The target is a DUF4168 domain-containing protein from Cyclobacteriaceae, or possibly one domain of it: MKKVLLFGAFFALFGMSAYAQEEEAAEPVTDEELTQYATMEAMTLLYKDDKTEELRNMVLENEVIDGGARYNEIKAAWGDDAKMAEAEVTEEEKAAYQAILDFQNSLQQSMVDYKTELITESDVISVPVYNKVLAATKEDPALKEKLDSMITEIKAEKDAERAAEKEDGEAEAAEDGK

The starting design is a minibinder of 63 residues: SESYGEKPINIMSPEQKEELREKLNKIFKKEGKPPLKTDKDMKKAAKKYPDTVIPVLANILLQ

Modelled complex:
Amino acid sequence: MKKVLLFGAFFALFGMSAYAQEEEAAEPVTDEELTQYATMEAMTLLYKDDKTEELRNMVLENEVIDGGARYNEIKAAWGDDAKMAEAEVTEEEKAAYQAILDFQNSLQQSMVDYKTELITESDVISVPVYNKVLAATKEDPALKEKLDSMITEIKAEKDAERAAEKEDGEAEAAEDGK
Amino acid sequence: SESYGEKPINIMSPEQKEELREKLNKIFKKEGKPPLKTDKDMKKAAKKYPDTVIPVLANILLQ
């Protein structure tokens, strides 16, 4: 009697309350996990910057749509036949604007794919770490602010590295041209 | 094998998937389309209506 009761009560109390509460309640985000997340976000932002510059060049260097002001005029009228006619948008301009829209829309897919590949296929971060940091920063505003600062710092460091590399390449080209 | 839309949805947390489902169903309701109920439904919608689904995915995953 005593041995059976102690065994059953001990097993139930041990298995249910202590184990589940401690292991599931809180695993703090480590600095390494936060850095992996911030690096992934910074790399995604750098990719966005590169694609945004491509889009900007498509607009400003467009041979059909003459300048950014005309682009903005067409953009404001787009989807409204009366406004399109009022702005005298040509068929050639419609085709050029549609090509810009198609590129812009492809960027959303490309950015989603890029970030997904960073999370699933690279050594930058893993799916469990991504989800852990995401959940923790939604519940903890101070951690979110720390993460945002880390993302900004890492992106700024990468921007500075790229700028230094670009200046070296331009200096070589200018020297060669002289 | 092709998995466009599947991989981004697969990495989403339960909360992100619920947000995706809610936002897509608001759009589908306005368009007279049946509501998306499961993760499988959302993955099929991403393949069938990428112009609708990808912007919402991007809004959730990229910020």
């Amino acid at each position: 009697m005593k041995k059976v009761l102690l065994f059953g009560a001990f097993f139930a109390l041990f298995g249910m309350s202590a184990y589940a509460q401690e292991e599931e309640a809180a695993e703090p985000v480590t600095d390494e996990e936060l850095t992996q997340y911030a690096t992934m976000e910074a790399m995604t932002l750098l990719y966005k910057d590169d694609k945004t510059e491509e889009l900007r060049n498509m607009v400003l260097e467009n041979e059909v749509i003459d300048g950014g002001a005309r682009y903005n005029e067409i953009k404001a009228a787009w989807g409204d036949d009366a406004k399109m006619a009022e702005a005298e948008v040509t068929e050639e301009e419609k085709a050029a604007y549609q090509a810009i829209l198609d590129f812009q829309n492809s960027l959303q897919q490309s950015m989603v794919d890029y970030k997904t590949e960073l999370i699933t296929e690279s050594d930058v971060i893993s799916v469990p770490v991504y989800n852990k940091v995401l959940a923790a920063t939604k519940e903890d505003p101070a951690l979110k602010e720390k993460l945002d600062s880390m993302i900004t710092e890492i992106k700024a460091e990468k921007d500075a590295e790229r700028a230094a590399e670009k200046e070296d390449g331009e200096a070589e080209a200018a020297e060669d041209g002289k | 094998s092709e998995s466009y839309g599947e991989k981004p949805i697969n990495i989403m947390s339960p909360e992100q998937k619920e947000e995706l489902r809610e936002k897509l169903n608001k759009i589908f309701k306005k368009e007279g389309k049946p509501p998306l109920k499961t993760d499988k439904d959302m993955k099929k919608a991403a393949k069938k209506y990428p112009d609708t689904v990808i912007p919402v995915l991007a809004n959730i995953l990229l910020q």

Every structure and every effect on binding here comes from computation, not measurement.

The binder lies against a helical surface of the target. From its first helix, K7 forms salt bridges with the target's E117 and E121, P8 rests on target V112 and T116, and I11 meets target T116 and I119 while its backbone hydrogen-bonds to target N131. From the second helix, Q16 reaches target Y130 and L134. The binder's fourth helix, from I54 to L62, runs along the target between Q108 and K115. This design is our running best to begin with.

Is L62->G beneficial, detrimental or neutral? Strongly detrimental, by prediction. L62, near the end of the binder's fourth helix, lies against the target's M111, V112 and K115, and with glycine the binder cannot be placed reliably. Removing the side chain probably uncovers a hydrophobic patch and loosens the helix end.

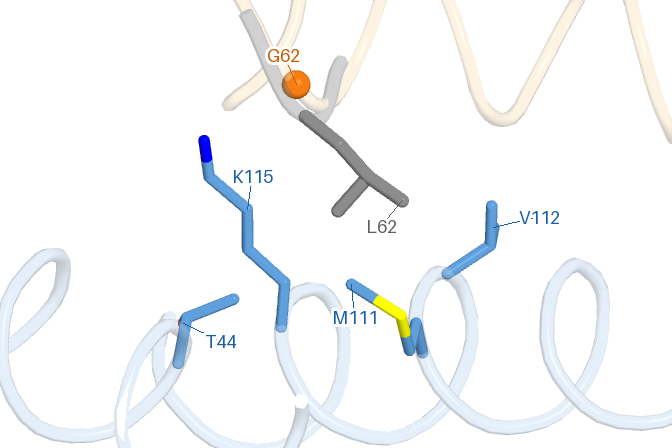
L62->G, laid onto the earlier pose, with the old side chain gray, the new residue orange and target M111, V112 and K115 blue. Only one of the repeated predictions is pictured each time, with dashes for its possible hydrogen bonds; a bond that most other predictions lack is treated as absent in the text.

Does I11->Q + A58->N make a better binder? No, the prediction is a far worse one, with no trustworthy placement. I11 sat against the target's T116 and I119, and A58 against its Q108. Both edits put polar amides where nonpolar side chains fitted, and either could be responsible.

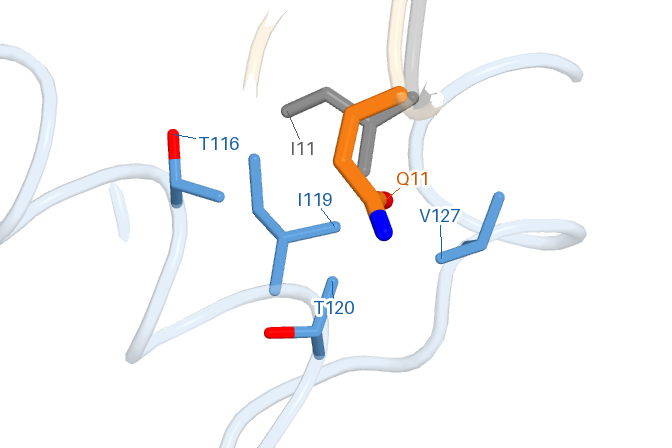
I11->Q, laid onto the earlier pose, near target T116, I119, T120 and V127.

Does K7->E + M12->L favour binding or disfavour it? The pair is predicted to disfavour it. The salt bridges to target E117 and E121 vanish, and E7 only grazes target T116. In the binder's loop, M12 brushed target N131, whereas L12 makes no lasting contact. Placing an acid near acids is a plausible cost, but the edits are not separated.

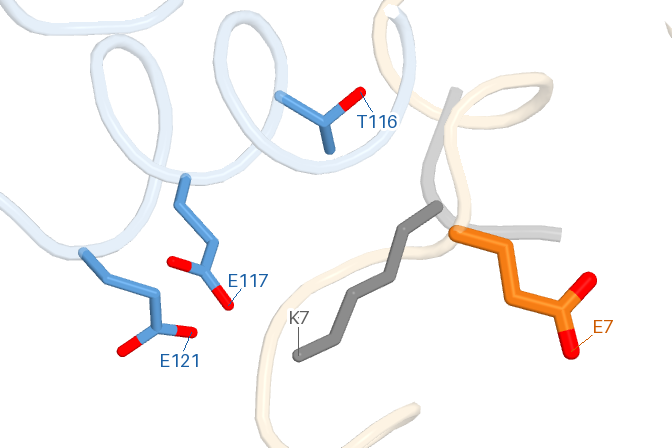
K7->E beside target T116, E117 and E121.

Before we order P8->L, does it hurt? Yes, predicted binding suffers badly, and the binder's position becomes uncertain. The compact proline ring sat on the target's V112 and T116. Leucine is hydrophobic too, but it may simply be too long for that space.

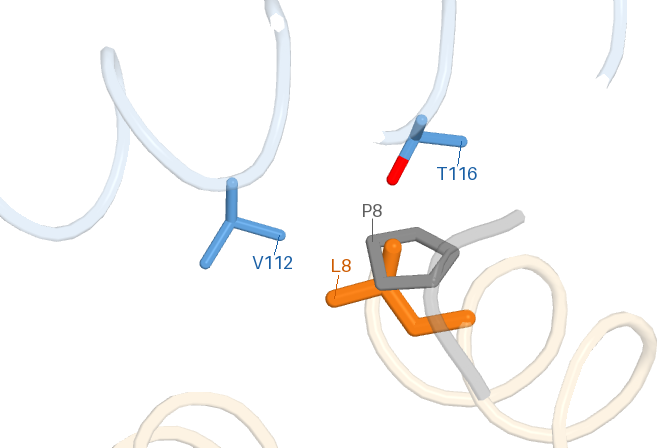
P8->L beside target V112 and T116.

Which label suits A58->I + L62->I: beneficial, detrimental or neutral? Detrimental, and the predicted loss is large, again without a dependable placement. Isoleucine adds bulk where A58 faced target Q108, and changes the shape that L62 presented to target M111, V112 and K115. Its branch next to the backbone could crowd either site.

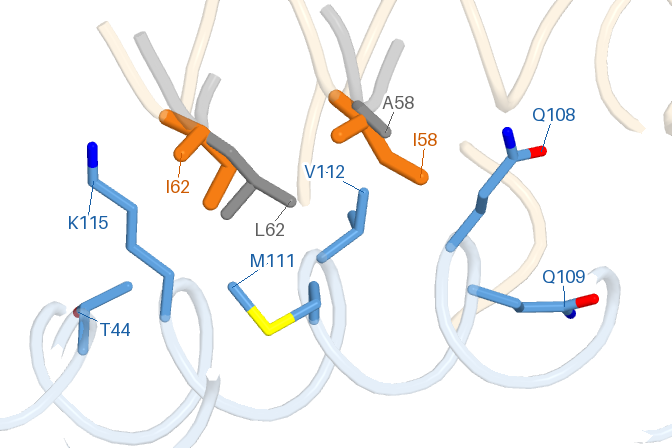
A58->I + L62->I near target Q108, Q109, M111, V112 and K115.

Does L57->V improve the binder? No, it is predicted to be no different. L57, in the fourth helix, only skims target V112, while valine settles against it. Elsewhere, the binder's E15 comes near the target's E139, a like charge. These changes may cancel or may both be minor, and the starting design remains the running best.

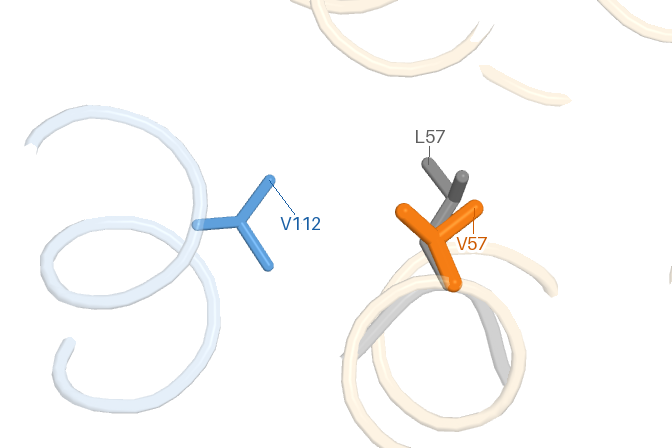
L57->V beside target V112.

Does S13->P + L61->Y work for binding or against it? For it, the prediction says. L61 offered a backbone hydrogen bond to target K115. Tyrosine keeps that bond, lies against target V112 and K115, and hydrogen-bonds to target T116, a good use of a ring with a polar tip. In the loop, P13 sits on target N131 and L134, which serine hardly reached, although I11 loses touch with target T116. Either edit could supply the gain, and both enter the running best.

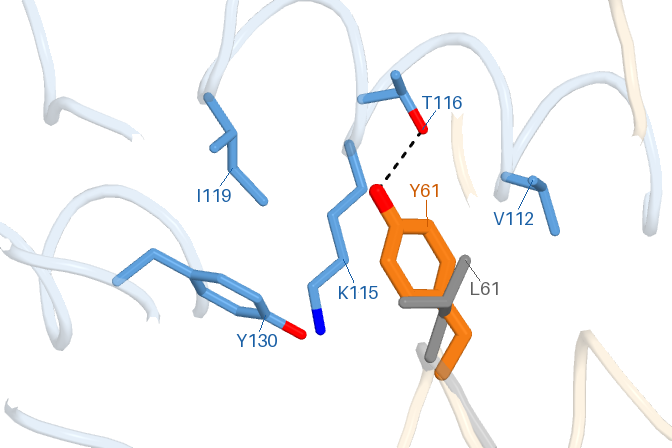
L61->Y among target V112, K115, T116, I119 and Y130.

Would ordering Y4->H + E15->W cost us any binding? No, the pair is expected to help. In the first helix, Y4 lay against target Q109 and D113, with a backbone hydrogen bond to Q109; histidine instead hydrogen-bonds to D113. In the second helix, E15 just reached target K138, whereas tryptophan spreads over target L134 and K138. Its broad ring suits a leucine and the hydrocarbon stem of a lysine. Both edits are carried forward.

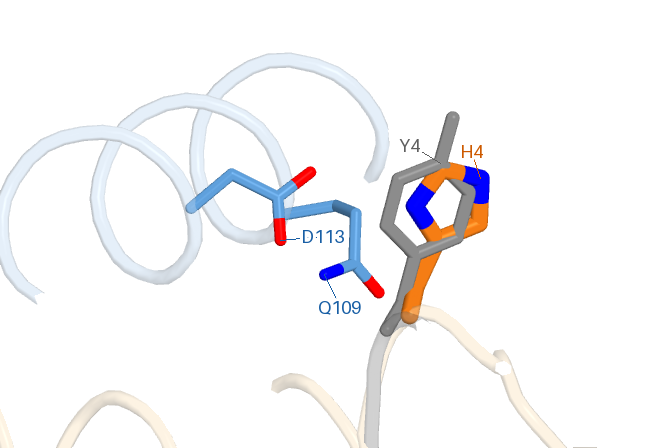
Y4->H beside target Q109 and D113.

Is the reversal H4->Y beneficial, detrimental or neutral? Neutral, as modelled. The hydrogen bond to target D113 gives way to contact with target Q109, and the binder's P55 leaves target Q108. The running best keeps H4, but this suggests that tryptophan supplied the previous gain.

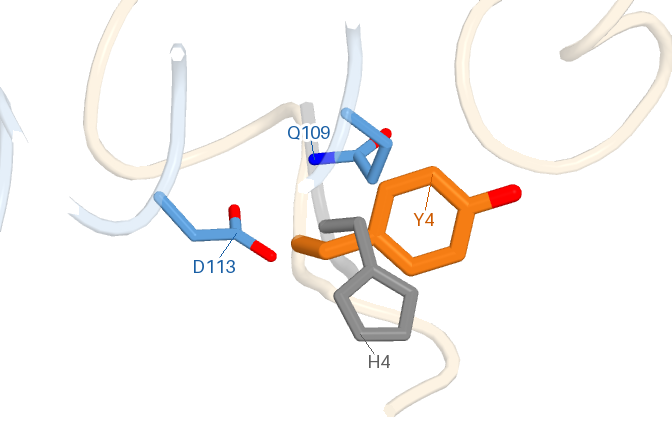
H4->Y beside target Q109 and D113.

Does H4->Y + G5->P give a better binder? No, a much worse one by prediction, with no reliable placement. H4 bonded to target D113, and G5 had only fleeting contact with target Q109. Since tyrosine alone was neutral, suspicion falls on the added proline, which may restrict the backbone awkwardly in this version of the first helix.

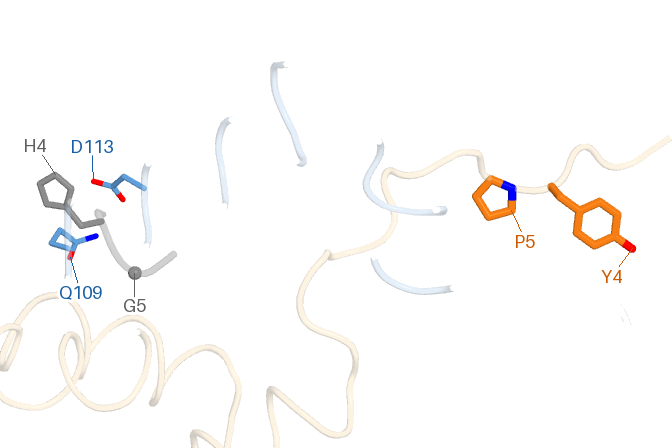
H4->Y + G5->P, laid onto the earlier pose, near target Q109 and D113.

Is binding favoured or disfavoured by H4->Y + K26->E? Neither, the prediction suggests. Position 4 again trades the bond to target D113 for contact with target Q109. Position 26, in the second helix, has no lasting contact with the target in either form, which probably explains why its charge can flip. The running best is unchanged.

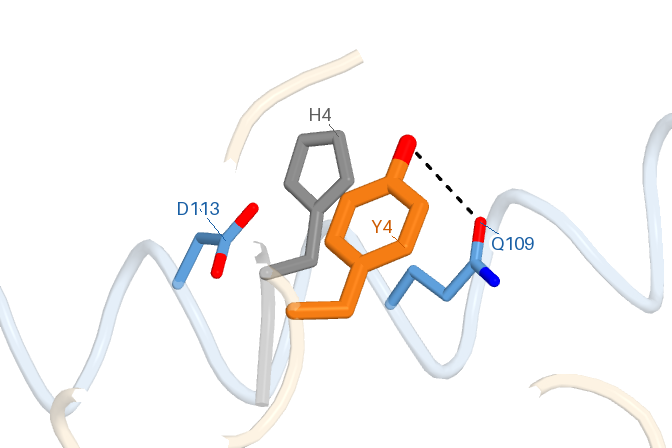
H4->Y near target Q109 and D113.

Before W15->E goes on the order sheet, does it hurt? Yes, predicted binding suffers. Glutamate gives up the ring's cover of target L134 and K138 and only brushes the lysine. The binder's Q16 moves against L134, apparently without making up the loss. This single edit supports the value of tryptophan, even beside a lysine that might seem to invite an acid.

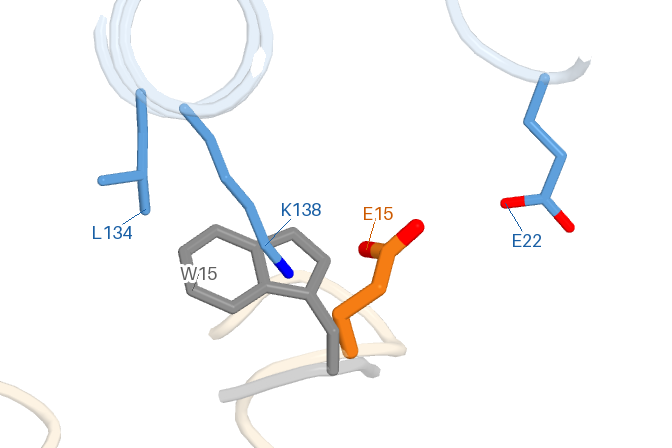
W15->E with target E22, L134 and K138.

How should we label P13->E + P55->Q: beneficial, detrimental or neutral? Severely detrimental in the prediction, which leaves the binder's position in doubt. P13 rested on target L134, and P55 on target Q108. Flexible polar side chains remove both the compact rings and their hold on the backbone, but we cannot say which site matters more.

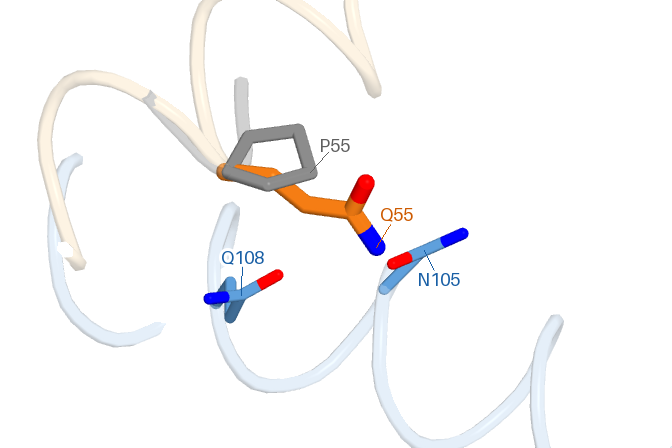
P55->Q, laid onto the earlier pose, near target N105 and Q108.

Does H4->Y + P8->A make the binder better? Yes, it is predicted to. Where histidine bonded to target D113, tyrosine now lies along target D113, T116 and E117 and hydrogen-bonds to E121. A8 only lightly touches target V112 and T116, where proline pressed on V112, and W15 gains contact with target A135. Tyrosine alone was neutral, so alanine probably lets the helix settle differently and brings the ring to a better site. Both edits join the running best.

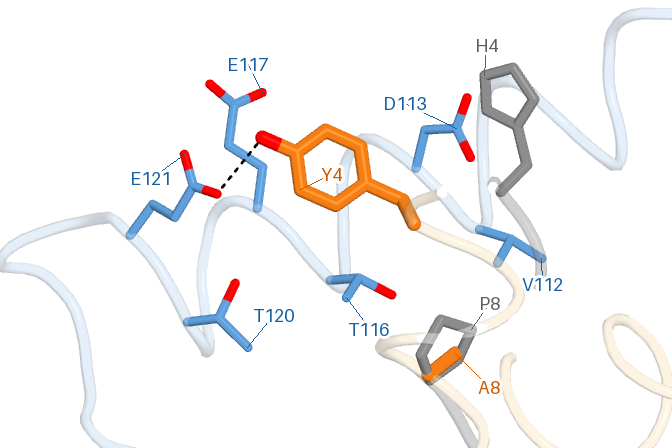
H4->Y + P8->A, with the old binder laid onto the new pose, near target V112, D113, T116, E117 and E121.

Does L57->F favour binding or disfavour it? It heavily disfavours predicted binding. Phenylalanine still contacts target V112, as leucine does in the running best, but the whole binder shifts. Since the smaller valine was tolerated earlier, the likely trouble is a ring too large for the space.

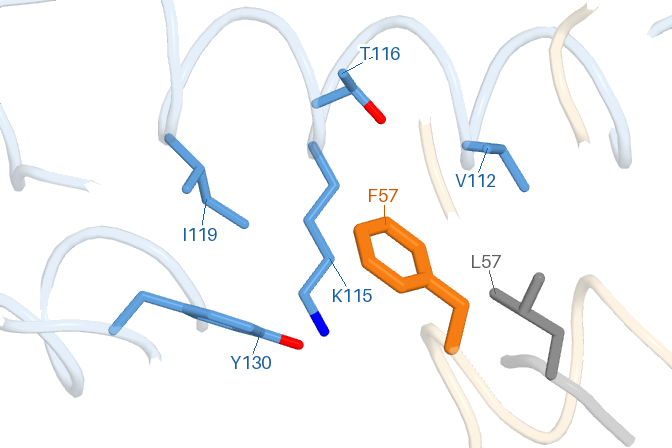
L57->F, with the old binder laid onto the new pose, near target V112, K115, T116, I119 and Y130.

If we order K7->D + I11->L, does binding suffer? No, the computed effect is essentially neutral. D7 loses the salt bridge to target E121 and only grazes target T116. L11 keeps the contacts with target I119, T120 and V127, but not the backbone bond to target N131. So the salt bridge appears dispensable here, and an acid at position 7 is not always costly. The running best retains K7 and I11.

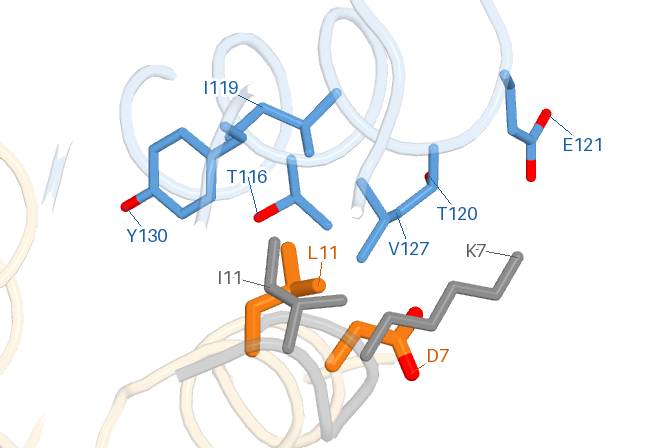
K7->D + I11->L among target T116, I119, T120, E121, V127 and Y130.

Is E2->L + P13->S beneficial, detrimental or neutral? The prediction is markedly detrimental. Position 2 has no stable contact with the target before or after. Serine only skims target N131 and L134, where proline sat firmly on L134, and W15 loses target A135. Proline may hold the loop so that the tryptophan seats well, though a cost from L2 cannot be excluded.

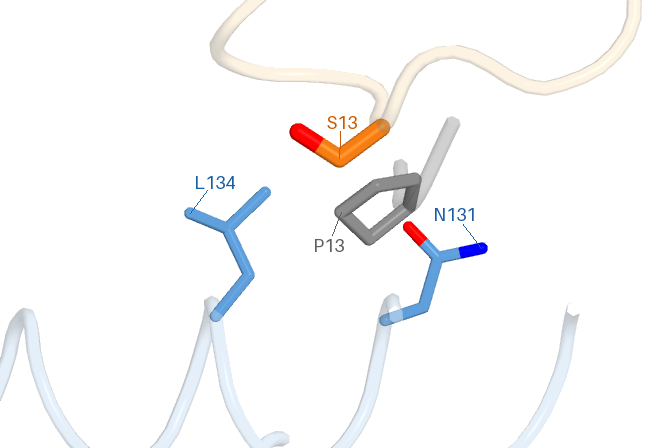
P13->S beside target N131 and L134.

Does G5->P make a better binder? Yes, in the prediction it does, and it is carried forward. The contacts do not explain why: glycine brushes target Q109 and V112, proline adds only a light touch on D113, and L57 loses contact with target V112. The same Y4 and P5 fared badly when position 8 was proline. With alanine there, P5 may stiffen the start of the helix in a useful shape.

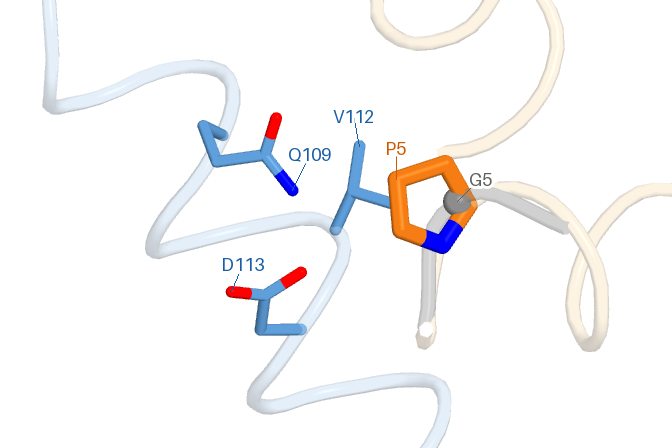
G5->P beside target Q109, V112 and D113.

That design is the best overall, predicted to bind far better than the start, with a confidently modelled interface. It carries G5->P + P8->A + S13->P + E15->W + L61->Y: SESYPEKAINIMPPWQKEELREKLNKIFKKEGKPPLKTDKDMKKAAKKYPDTVIPVLANIYLQ

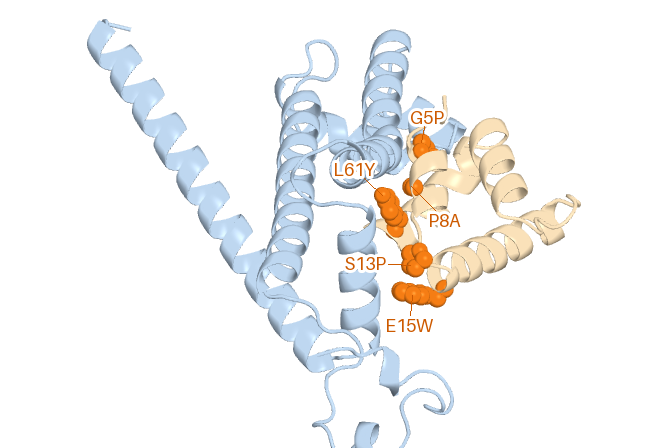
The whole final complex, with the target pale blue, the binder pale orange and the side chains that differ from the start as orange spheres.

What, then, does this target want? The predictions favour closely fitted nonpolar side chains, with aromatic rings around them. On the binder's fourth helix, they favour L62 against target M111, V112 and K115, with I54 and a small A58 at target Q108. Y61, which arrived together with P13, adds both packing and a hydrogen bond to target T116. Position 11 suits isoleucine or leucine against target I119, T120 and V127, while P13 and especially W15 cover the patch around target L134.

In the first helix, the predictions favour a combination: A8, then P5, with Y4 reaching target E121. K7 can pair with that same glutamate but appears less essential. They argue against bulk at positions 8 and 57, glycine at 62, glutamate at 15, and prolines at 5 and 8 together. Polar replacements at 11, 13, 55 and 58, and isoleucine at 58 and 62, also deserve caution, although each was tried only alongside another edit.